Researcher: The target is a CdiI immunity protein domain-containing protein from Streptomycetaceae.

Target sequence: MTENFTFHGQTTFINRPVDTVLRDFQNTHASVPHEEDLAALLRAVLAAPLNEADREQAAQAVVQVADDLAVPDPDAARNRLASLRTALTGAAGIAQPALDIISRILPLLGS

Starting binder sequence: SKLERARRVMTEMVEMILEGGVTAEEFLEKYKKEYGYPPLYRDWKLGNLAAQAAKQGKSFEAVKEYAKNFDKEYIEILREVLEEFLERRRQ

The two are predicted to dock like this:
């Protein structure tokens, strides 16, 4: 038993306390445009009754939208957020809070 | 470029955490103090993964699952940074 890897700063979202995920998000995106709406979106995707893989993928996409805005690269942010919307549309009944937030943010990004 | 920034952040994190005894959170605060803005979340998380793997002597193959949901080009940068440091330690 000598090859175990221990990683306390996990790069996944679904196995971490939501408040810790949101704190890390705030610490890296406090000055990003639409940060509060993106934090709400992150909370909404983590709360959605999606399977673990889809929930993790959605959370990763939100954080990367915020990173794109921090670069800044608003066109990349817009494209990524649109792709997330498409991915969640198949789960609209259970992901509607997230879709509502996306619909509010998306027209405000790049054009 | 975004890729060059990611490589720089990950490399600096491995150096400071592995060799300097700094935590990922201390790195973030030092970075903010030096540049006036935090590192990108992706770069910070992947940099910490690289640093912890290097610290434990673990290969990219042993840790790649932790990076699977980031974009491929950044996972490749993670691999390159980690392998470079692991090679340095073998020599």
């Amino acid at each position: 038993m000598t090859e175990n890897f221990t990683f306390h700063g996990q790069t996944t979202f679904i196995n971490r306390p939501v408040d810790t995920v949101l704190r890390d998000f705030q610490n890296t995106h406090a000055s990003v445009p639409h940060e509060e709406d993106l934090a709400a979106l992150l909370r909404a995707v983590l709360a959605a009754p999606l399977n673990e893989a889809d929930r993790e993928q959605a959370a990763q996409a939100v954080v990367q939208v915020a990173d794109d805005l921090a670069v800044p690269d608003p066109d990349a942010a817009r494209n990524r957020l649109a792709s997330l919307r498409t991915a969640l549309t198949g789960a609209a009944g259970i992901a509607q809070p997230a879709l509502d937030i996306i619909s509010r943010i998306l027209p405000l990004l790049g054009s | 470029s975004k890729l060059e920034r990611a490589r720089r952040v990950m490399t600096e994190m491995v150096e400071m955490i592995l060799e300097g005894g700094v935590t990922a959170e201390e790195f973030l605060e030092k970075y903010k103090k030096e540049y006036g803005y935090p590192p990108l979340y992706r770069d910070w998380k992947l940099g910490n993964l690289a640093a912890q793997a290097a610290k434990q002597g673990k290969s990219f193959e042993a840790v790649k699952e932790y990076a699977k949901n980031f974009d491929k080009e950044y996972i490749e940068i993670l691999r390159e940074v980690l392998e470079e440091f692991l090679e340095r330690r073998r020599q």

Modeller: All structures and binding outcomes here are computed predictions, with no experiment behind them.

Researcher: Would you expect K45N to loosen this binder's hold on the target?

Modeller: No, the predicted hold is about the same. In binder helix 3, Lys45 forms a salt bridge with target Asp24 but sits near the like-charged Arg16. Asparagine instead rests against target Gln10 and Thr11 and hydrogen-bonds to their backbone. The exchange seems to balance out, and the starting design remains the current lead.

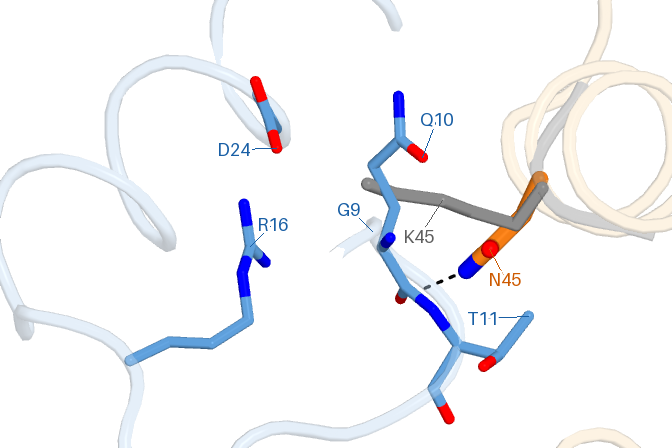
K45N with the old side chain in gray, the new one in orange, and target Gly9, Gln10, Thr11, Arg16 and Asp24 in blue. Here and below, any dashes link polar atoms that lie close in one sampled model; the text follows the consensus of the predictions, so the two can differ.

Researcher: True or false: compared with the current lead, D71L changes binding very little.

Modeller: False; predicted binding deteriorates. The binder's loop residue Asp71 pairs with target Arg80, whereas uncharged leucine finds no lasting partner. New contacts from binder Lys58 and Ser59 to target Asn4 and Glu3 apparently cannot replace that salt bridge.

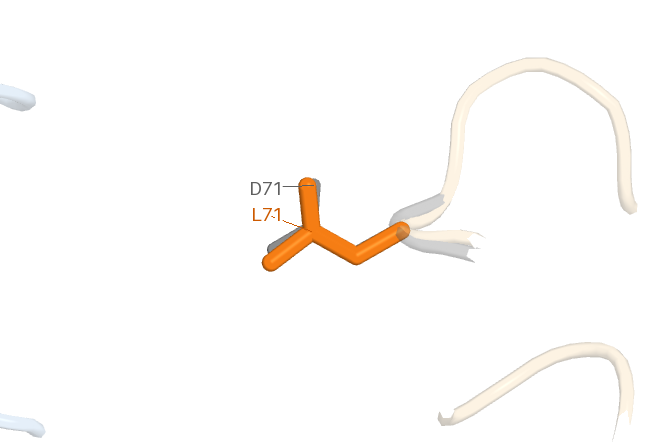
D71L, with the old binder superimposed on the new pose.

Researcher: Is the P39T design worth pursuing for binding?

Modeller: No, it is predicted to bind far worse. Binder Pro39 only grazes target Thr28, and the threonine design cannot be placed reliably, so contacts offer little explanation. Proline restricts the backbone and may hold this loop in shape for the interface residues that follow it.

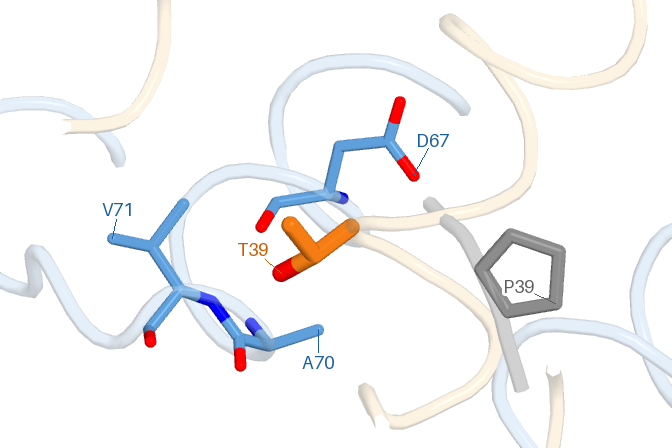
P39T laid onto the earlier pose, with target Asp67, Ala70 and Val71.

Researcher: For binding, is F70L an upgrade or a downgrade?

Modeller: A large predicted downgrade. Phe70, in a binder loop, lies against target Thr11. With leucine, the binding arrangement becomes uncertain. The broad aromatic ring may provide a fit, or support for the loop, that a smaller branched side chain cannot.

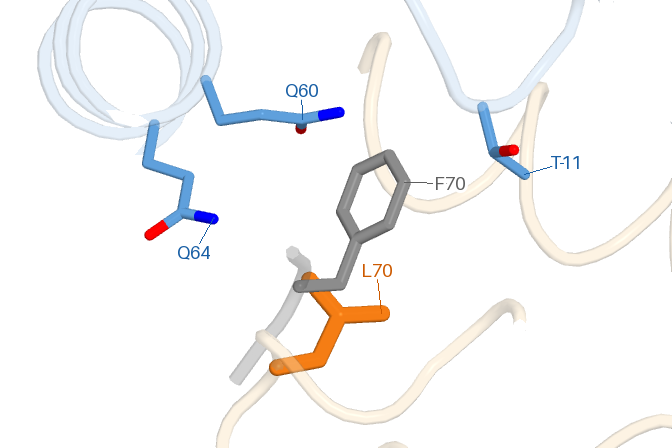
F70L with target Thr11, Gln60 and Gln64.

Researcher: Is the interaction likely to be reinforced by D43E?

Modeller: Yes, greatly reinforced in the prediction, and this design becomes the current lead. Neither aspartate nor glutamate at this helix 3 position keeps contact with the target. Next door, however, binder Arg42 gains packing and a salt bridge with target Asp67, plus a hydrogen bond to the backbone of target Gln64. Binder Leu40 loses contact with target Ala70, and binder Tyr41 with target Thr28 and His29. The longer acid probably acts indirectly, helping its neighbour settle against Asp67.

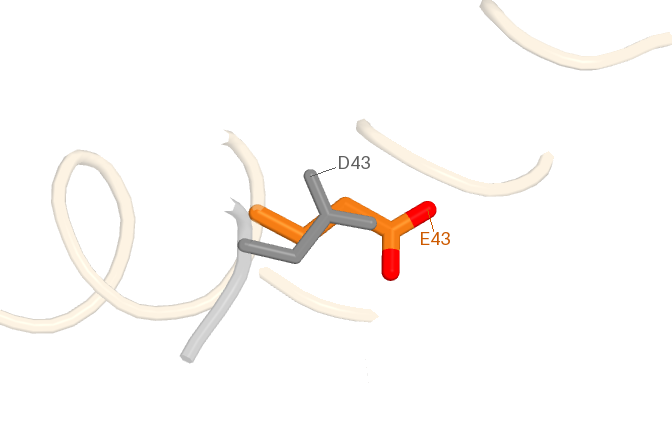
D43E, with no target residue near enough to draw.

Researcher: With Glu43 in place, would R42S make a stronger or a weaker candidate?

Modeller: Neither; it seems equivalent in the model. Binder Arg42 forms salt bridges with target Asp67 and Asp68, though it also approaches the positive Arg80. Serine gives up the bridges but keeps the backbone hydrogen bond to Asp67 and adds one from its hydroxyl, while the pose shifts. That bond and relief from repulsion may compensate. The current lead keeps arginine.

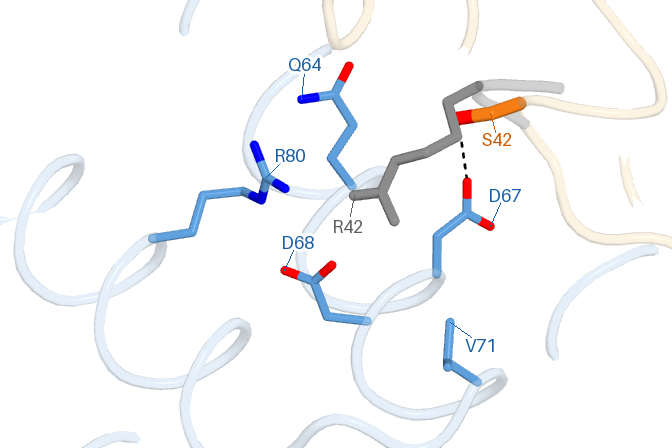
R42S with target Gln64, Asp67, Asp68, Val71 and Arg80.

Researcher: Would you expect L40H to loosen the binder's hold?

Modeller: Yes, the predicted hold loosens sharply. Leu40, in the binder loop before helix 3, nestles against target Asp67. The histidine design has no dependable placement, so its contacts are unknown. A rigid polar ring may fit poorly where leucine's aliphatic chain sits.

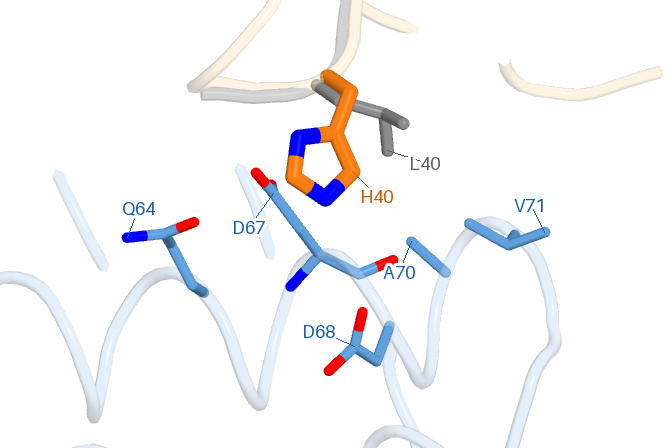
L40H laid onto the earlier pose, with target Gln64, Asp67, Asp68, Ala70 and Val71.

Researcher: True or false: V63M changes binding very little.

Modeller: True, as modelled. Valine and methionine both reach from binder helix 4 to target Phe5, and binder Lys45 gains a hydrogen bond to target Thr11. Either hydrophobic side chain seems adequate beside the ring, so Val63 stays.

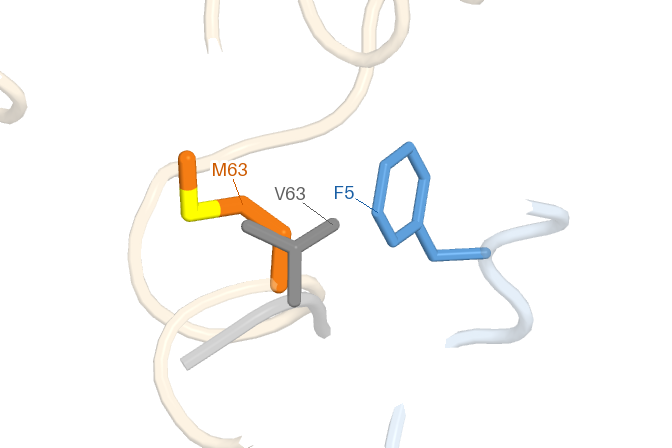
V63M with target Phe5.

Researcher: Is N69H worth pursuing?

Modeller: Not for binding; the prediction is essentially unchanged. The binder's loop residue Asn69 hydrogen-bonds to target Gln60 and, through its backbone, to Gln64. Histidine loses those bonds and lies against target Glu56 and Gln60 in a shifted pose. Added packing, including binder Leu40 against target Ala70 and Val71, may offset the loss.

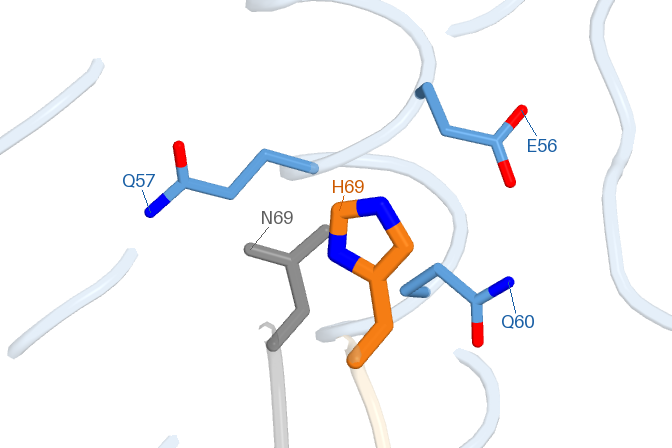
N69H with target Glu56, Gln57 and Gln60.

Researcher: Is L40T an upgrade or a downgrade?

Modeller: A downgrade in predicted binding. Threonine still touches target Asp67, but binder Lys45 loses its hydrogen bond to the backbone of target Thr11, and binder Lys58 parts from target Asn4. Taken with the histidine result, this suggests that leucine's size and nonpolar shape help seat the binder.

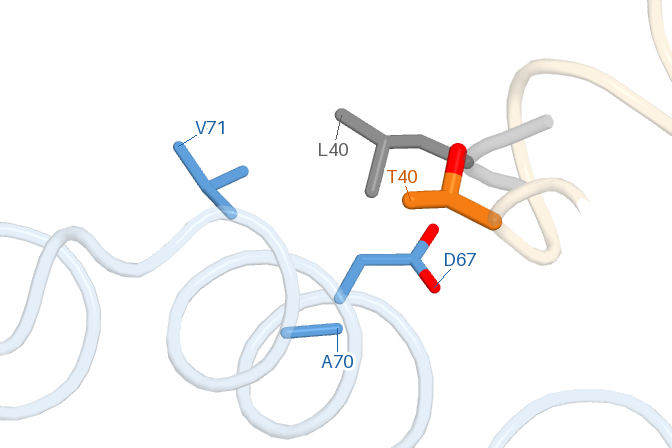
L40T with target Asp67, Ala70 and Val71.

Researcher: Is V9I likely to reinforce the interaction?

Modeller: No, the model leaves it much as it is. Neither side chain at this position in binder helix 1 engages the target steadily. Binder Lys58 again loses target Asn4, which suggests that contact alone matters little.

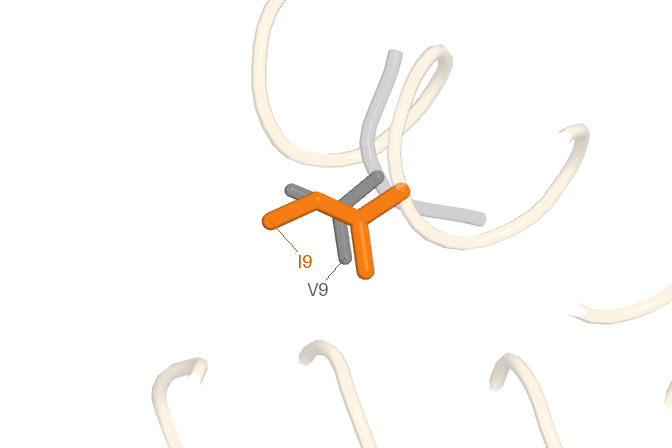
V9I, with no target residue near enough to draw.

Researcher: Would A53I make a stronger or a weaker candidate?

Modeller: Weaker, by the prediction. Ala53 in binder helix 3 sits against target Phe5. Isoleucine meets target Phe7 instead, the pose shifts, and binder Leu49 also loses Phe5. The branched side chain may be too bulky for a spot that suits a methyl group, although similar shifts are tolerated in other designs.

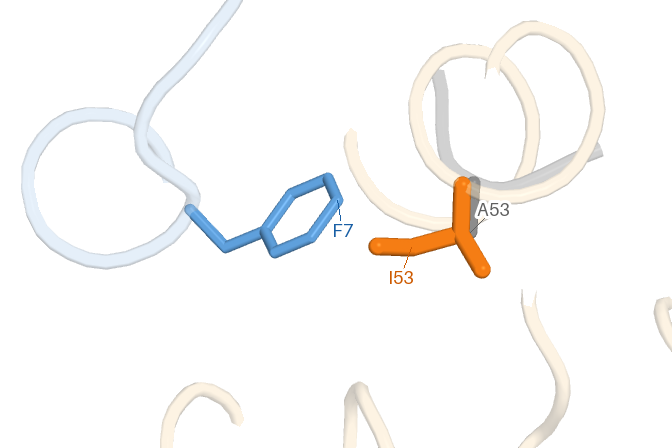
A53I with target Phe7, the old binder superimposed on the new pose.

Researcher: Would you expect N69Y to loosen the hold?

Modeller: No, the computed hold is about the same. Like histidine, tyrosine trades asparagine's hydrogen bonds for packing against target Glu56 and Gln60. As the pose shifts, binder Leu40 gains target Ala70 and Val71, while binder Leu49 and Ala53 leave target Phe5. There seems to be room for a ring but no benefit, so Asn69 stays.

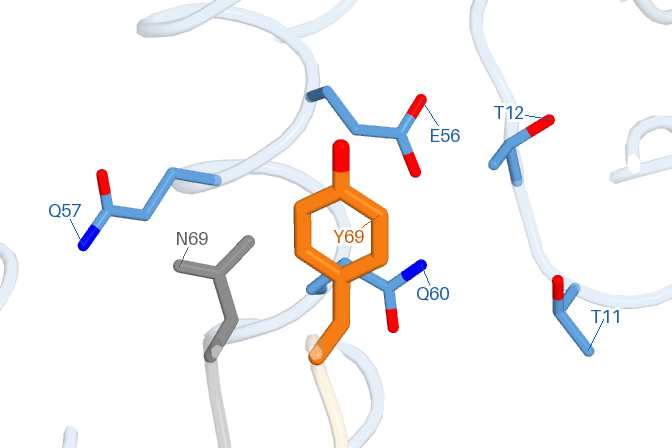
N69Y with target Thr11, Thr12, Glu56, Gln57 and Gln60.

Researcher: True or false: Y41N changes binding very little.

Modeller: True, according to the prediction. Tyr41 in binder helix 3 contacts target Phe13, Val63 and Gln64. Asparagine keeps only Val63 of these but adds a hydrogen bond to target Gln60. Both bond to target Asp67 through their backbone, which may matter more than the ring. The current lead keeps tyrosine.

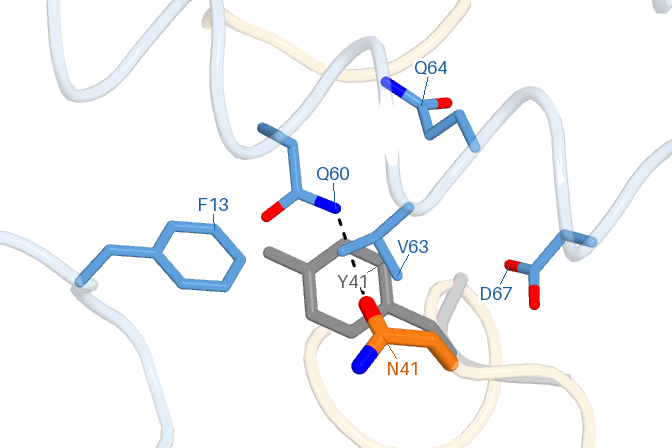
Y41N with target Phe13, Gln60, Val63, Gln64 and Asp67.

Researcher: Is G20K worth pursuing for binding?

Modeller: No, predicted binding stays level. Neither glycine nor lysine at this spot in binder helix 1 holds a target contact. Changes elsewhere seem to cancel: for example, binder Leu28 reaches target Asn27, while binder Asn69 loses its hydrogen bond to target Gln60.

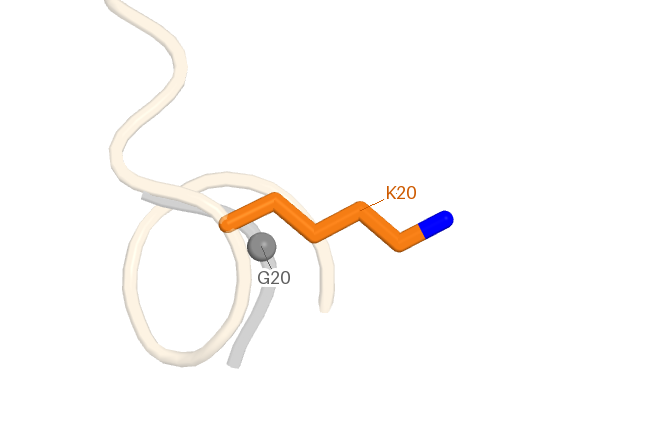
G20K, with the old binder superimposed on the new pose.

Researcher: Is R42P an upgrade or a downgrade?

Modeller: A steep downgrade in the model. Arginine's salt bridges and hydrogen bonds disappear, leaving proline simply resting against target Gln64. Proline has neither a backbone NH nor a polar side chain to offer target Asp67, which probably separates it from serine. Binder Asn69 also loses its bonds to target Gln60 and Gln64.

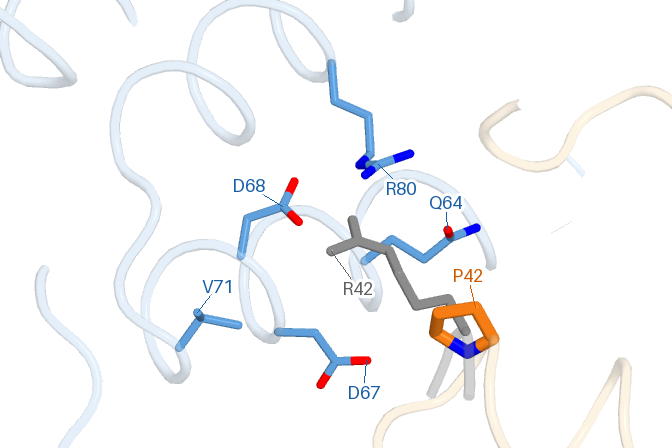
R42P with target Gln64, Asp67, Asp68, Val71 and Arg80.

Researcher: Is the interaction likely to be reinforced by L28K?

Modeller: Yes, it is predicted to strengthen, and Lys28 joins Glu43 in the current lead. Leu28 in binder helix 2 has no lasting target contact, and lysine only brushes target Thr28, so the contacts do not explain the gain. A charged side chain might suit this position better if it faces solvent.

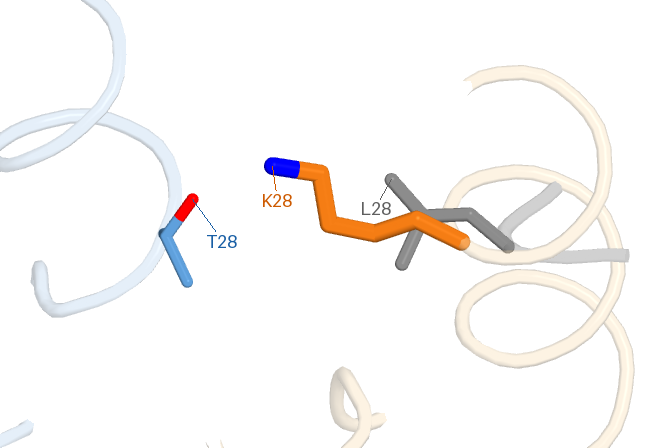
L28K with target Thr28.

Researcher: On that current lead, would R42Y make a stronger or a weaker candidate?

Modeller: Much weaker, the prediction suggests. Tyrosine keeps the packing and backbone hydrogen bond with target Asp67, but loses arginine's salt bridges and its bond to target Gln64. Binder Lys45 also loses packing against target Phe7 and Thr11. The backbone bond alone appears insufficient: arginine and serine both make a polar side-chain interaction with Asp67, while tyrosine and proline do not.

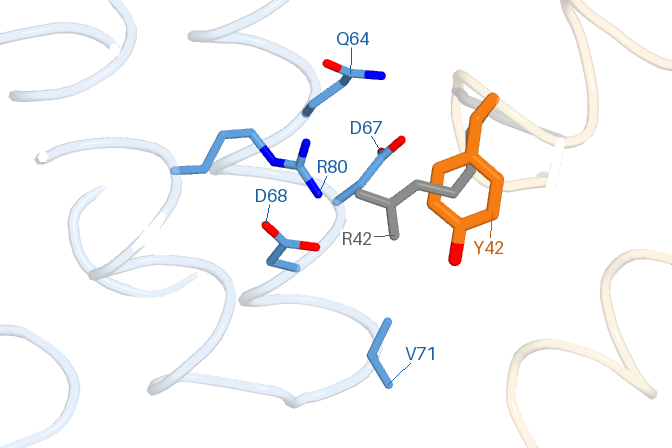
R42Y with target Gln64, Asp67, Asp68, Val71 and Arg80.

Researcher: Which design ranks best overall?

Modeller: The one carrying D43E and L28K, which is predicted to bind far better than the start.

Its sequence: SKLERARRVMTEMVEMILEGGVTAEEFKEKYKKEYGYPPLYREWKLGNLAAQAAKQGKSFEAVKEYAKNFDKEYIEILREVLEEFLERRRQ

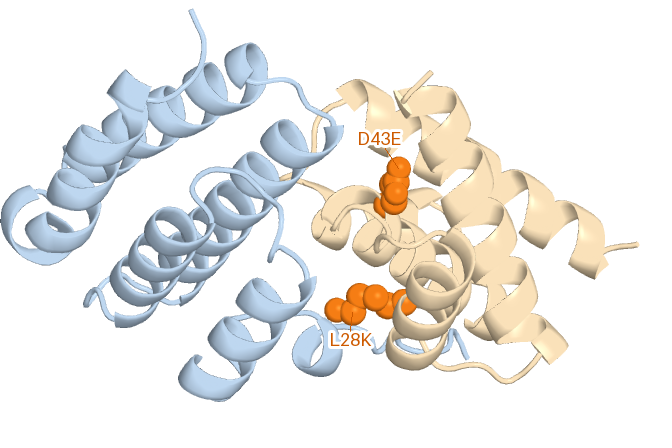
The final complex, with the target in pale blue, the binder in pale orange, and the D43E and L28K side chains as orange spheres.

Researcher: What does this target want from a binder?

Modeller: The predictions favor a close fit around target Asp67, with leucine at binder position 40 and backbone hydrogen bonds from positions 41 and 42. Position 41 accepts tyrosine or asparagine, while 42 does best with a side chain that bonds to Asp67, either arginine or serine. Pro39 and Glu43 appear to support this segment indirectly, and lysine is favored over leucine at peripheral position 28.

Target Phe5 and Phe7 form another patch, met by binder Leu49, Gln52, Ala53, Val63 and Tyr66. Here the predictions favor a small side chain at 53 and accept valine or methionine at 63. Further along the binder, position 69 tolerates rings, but aromatic Phe70 is preferred, as is acidic Asp71 opposite target Arg80.

They argue against threonine at binder position 39, histidine or threonine at 40, proline or tyrosine at 42, isoleucine's bulk at 53, and leucine in place of either the ring at 70 or the charge at 71.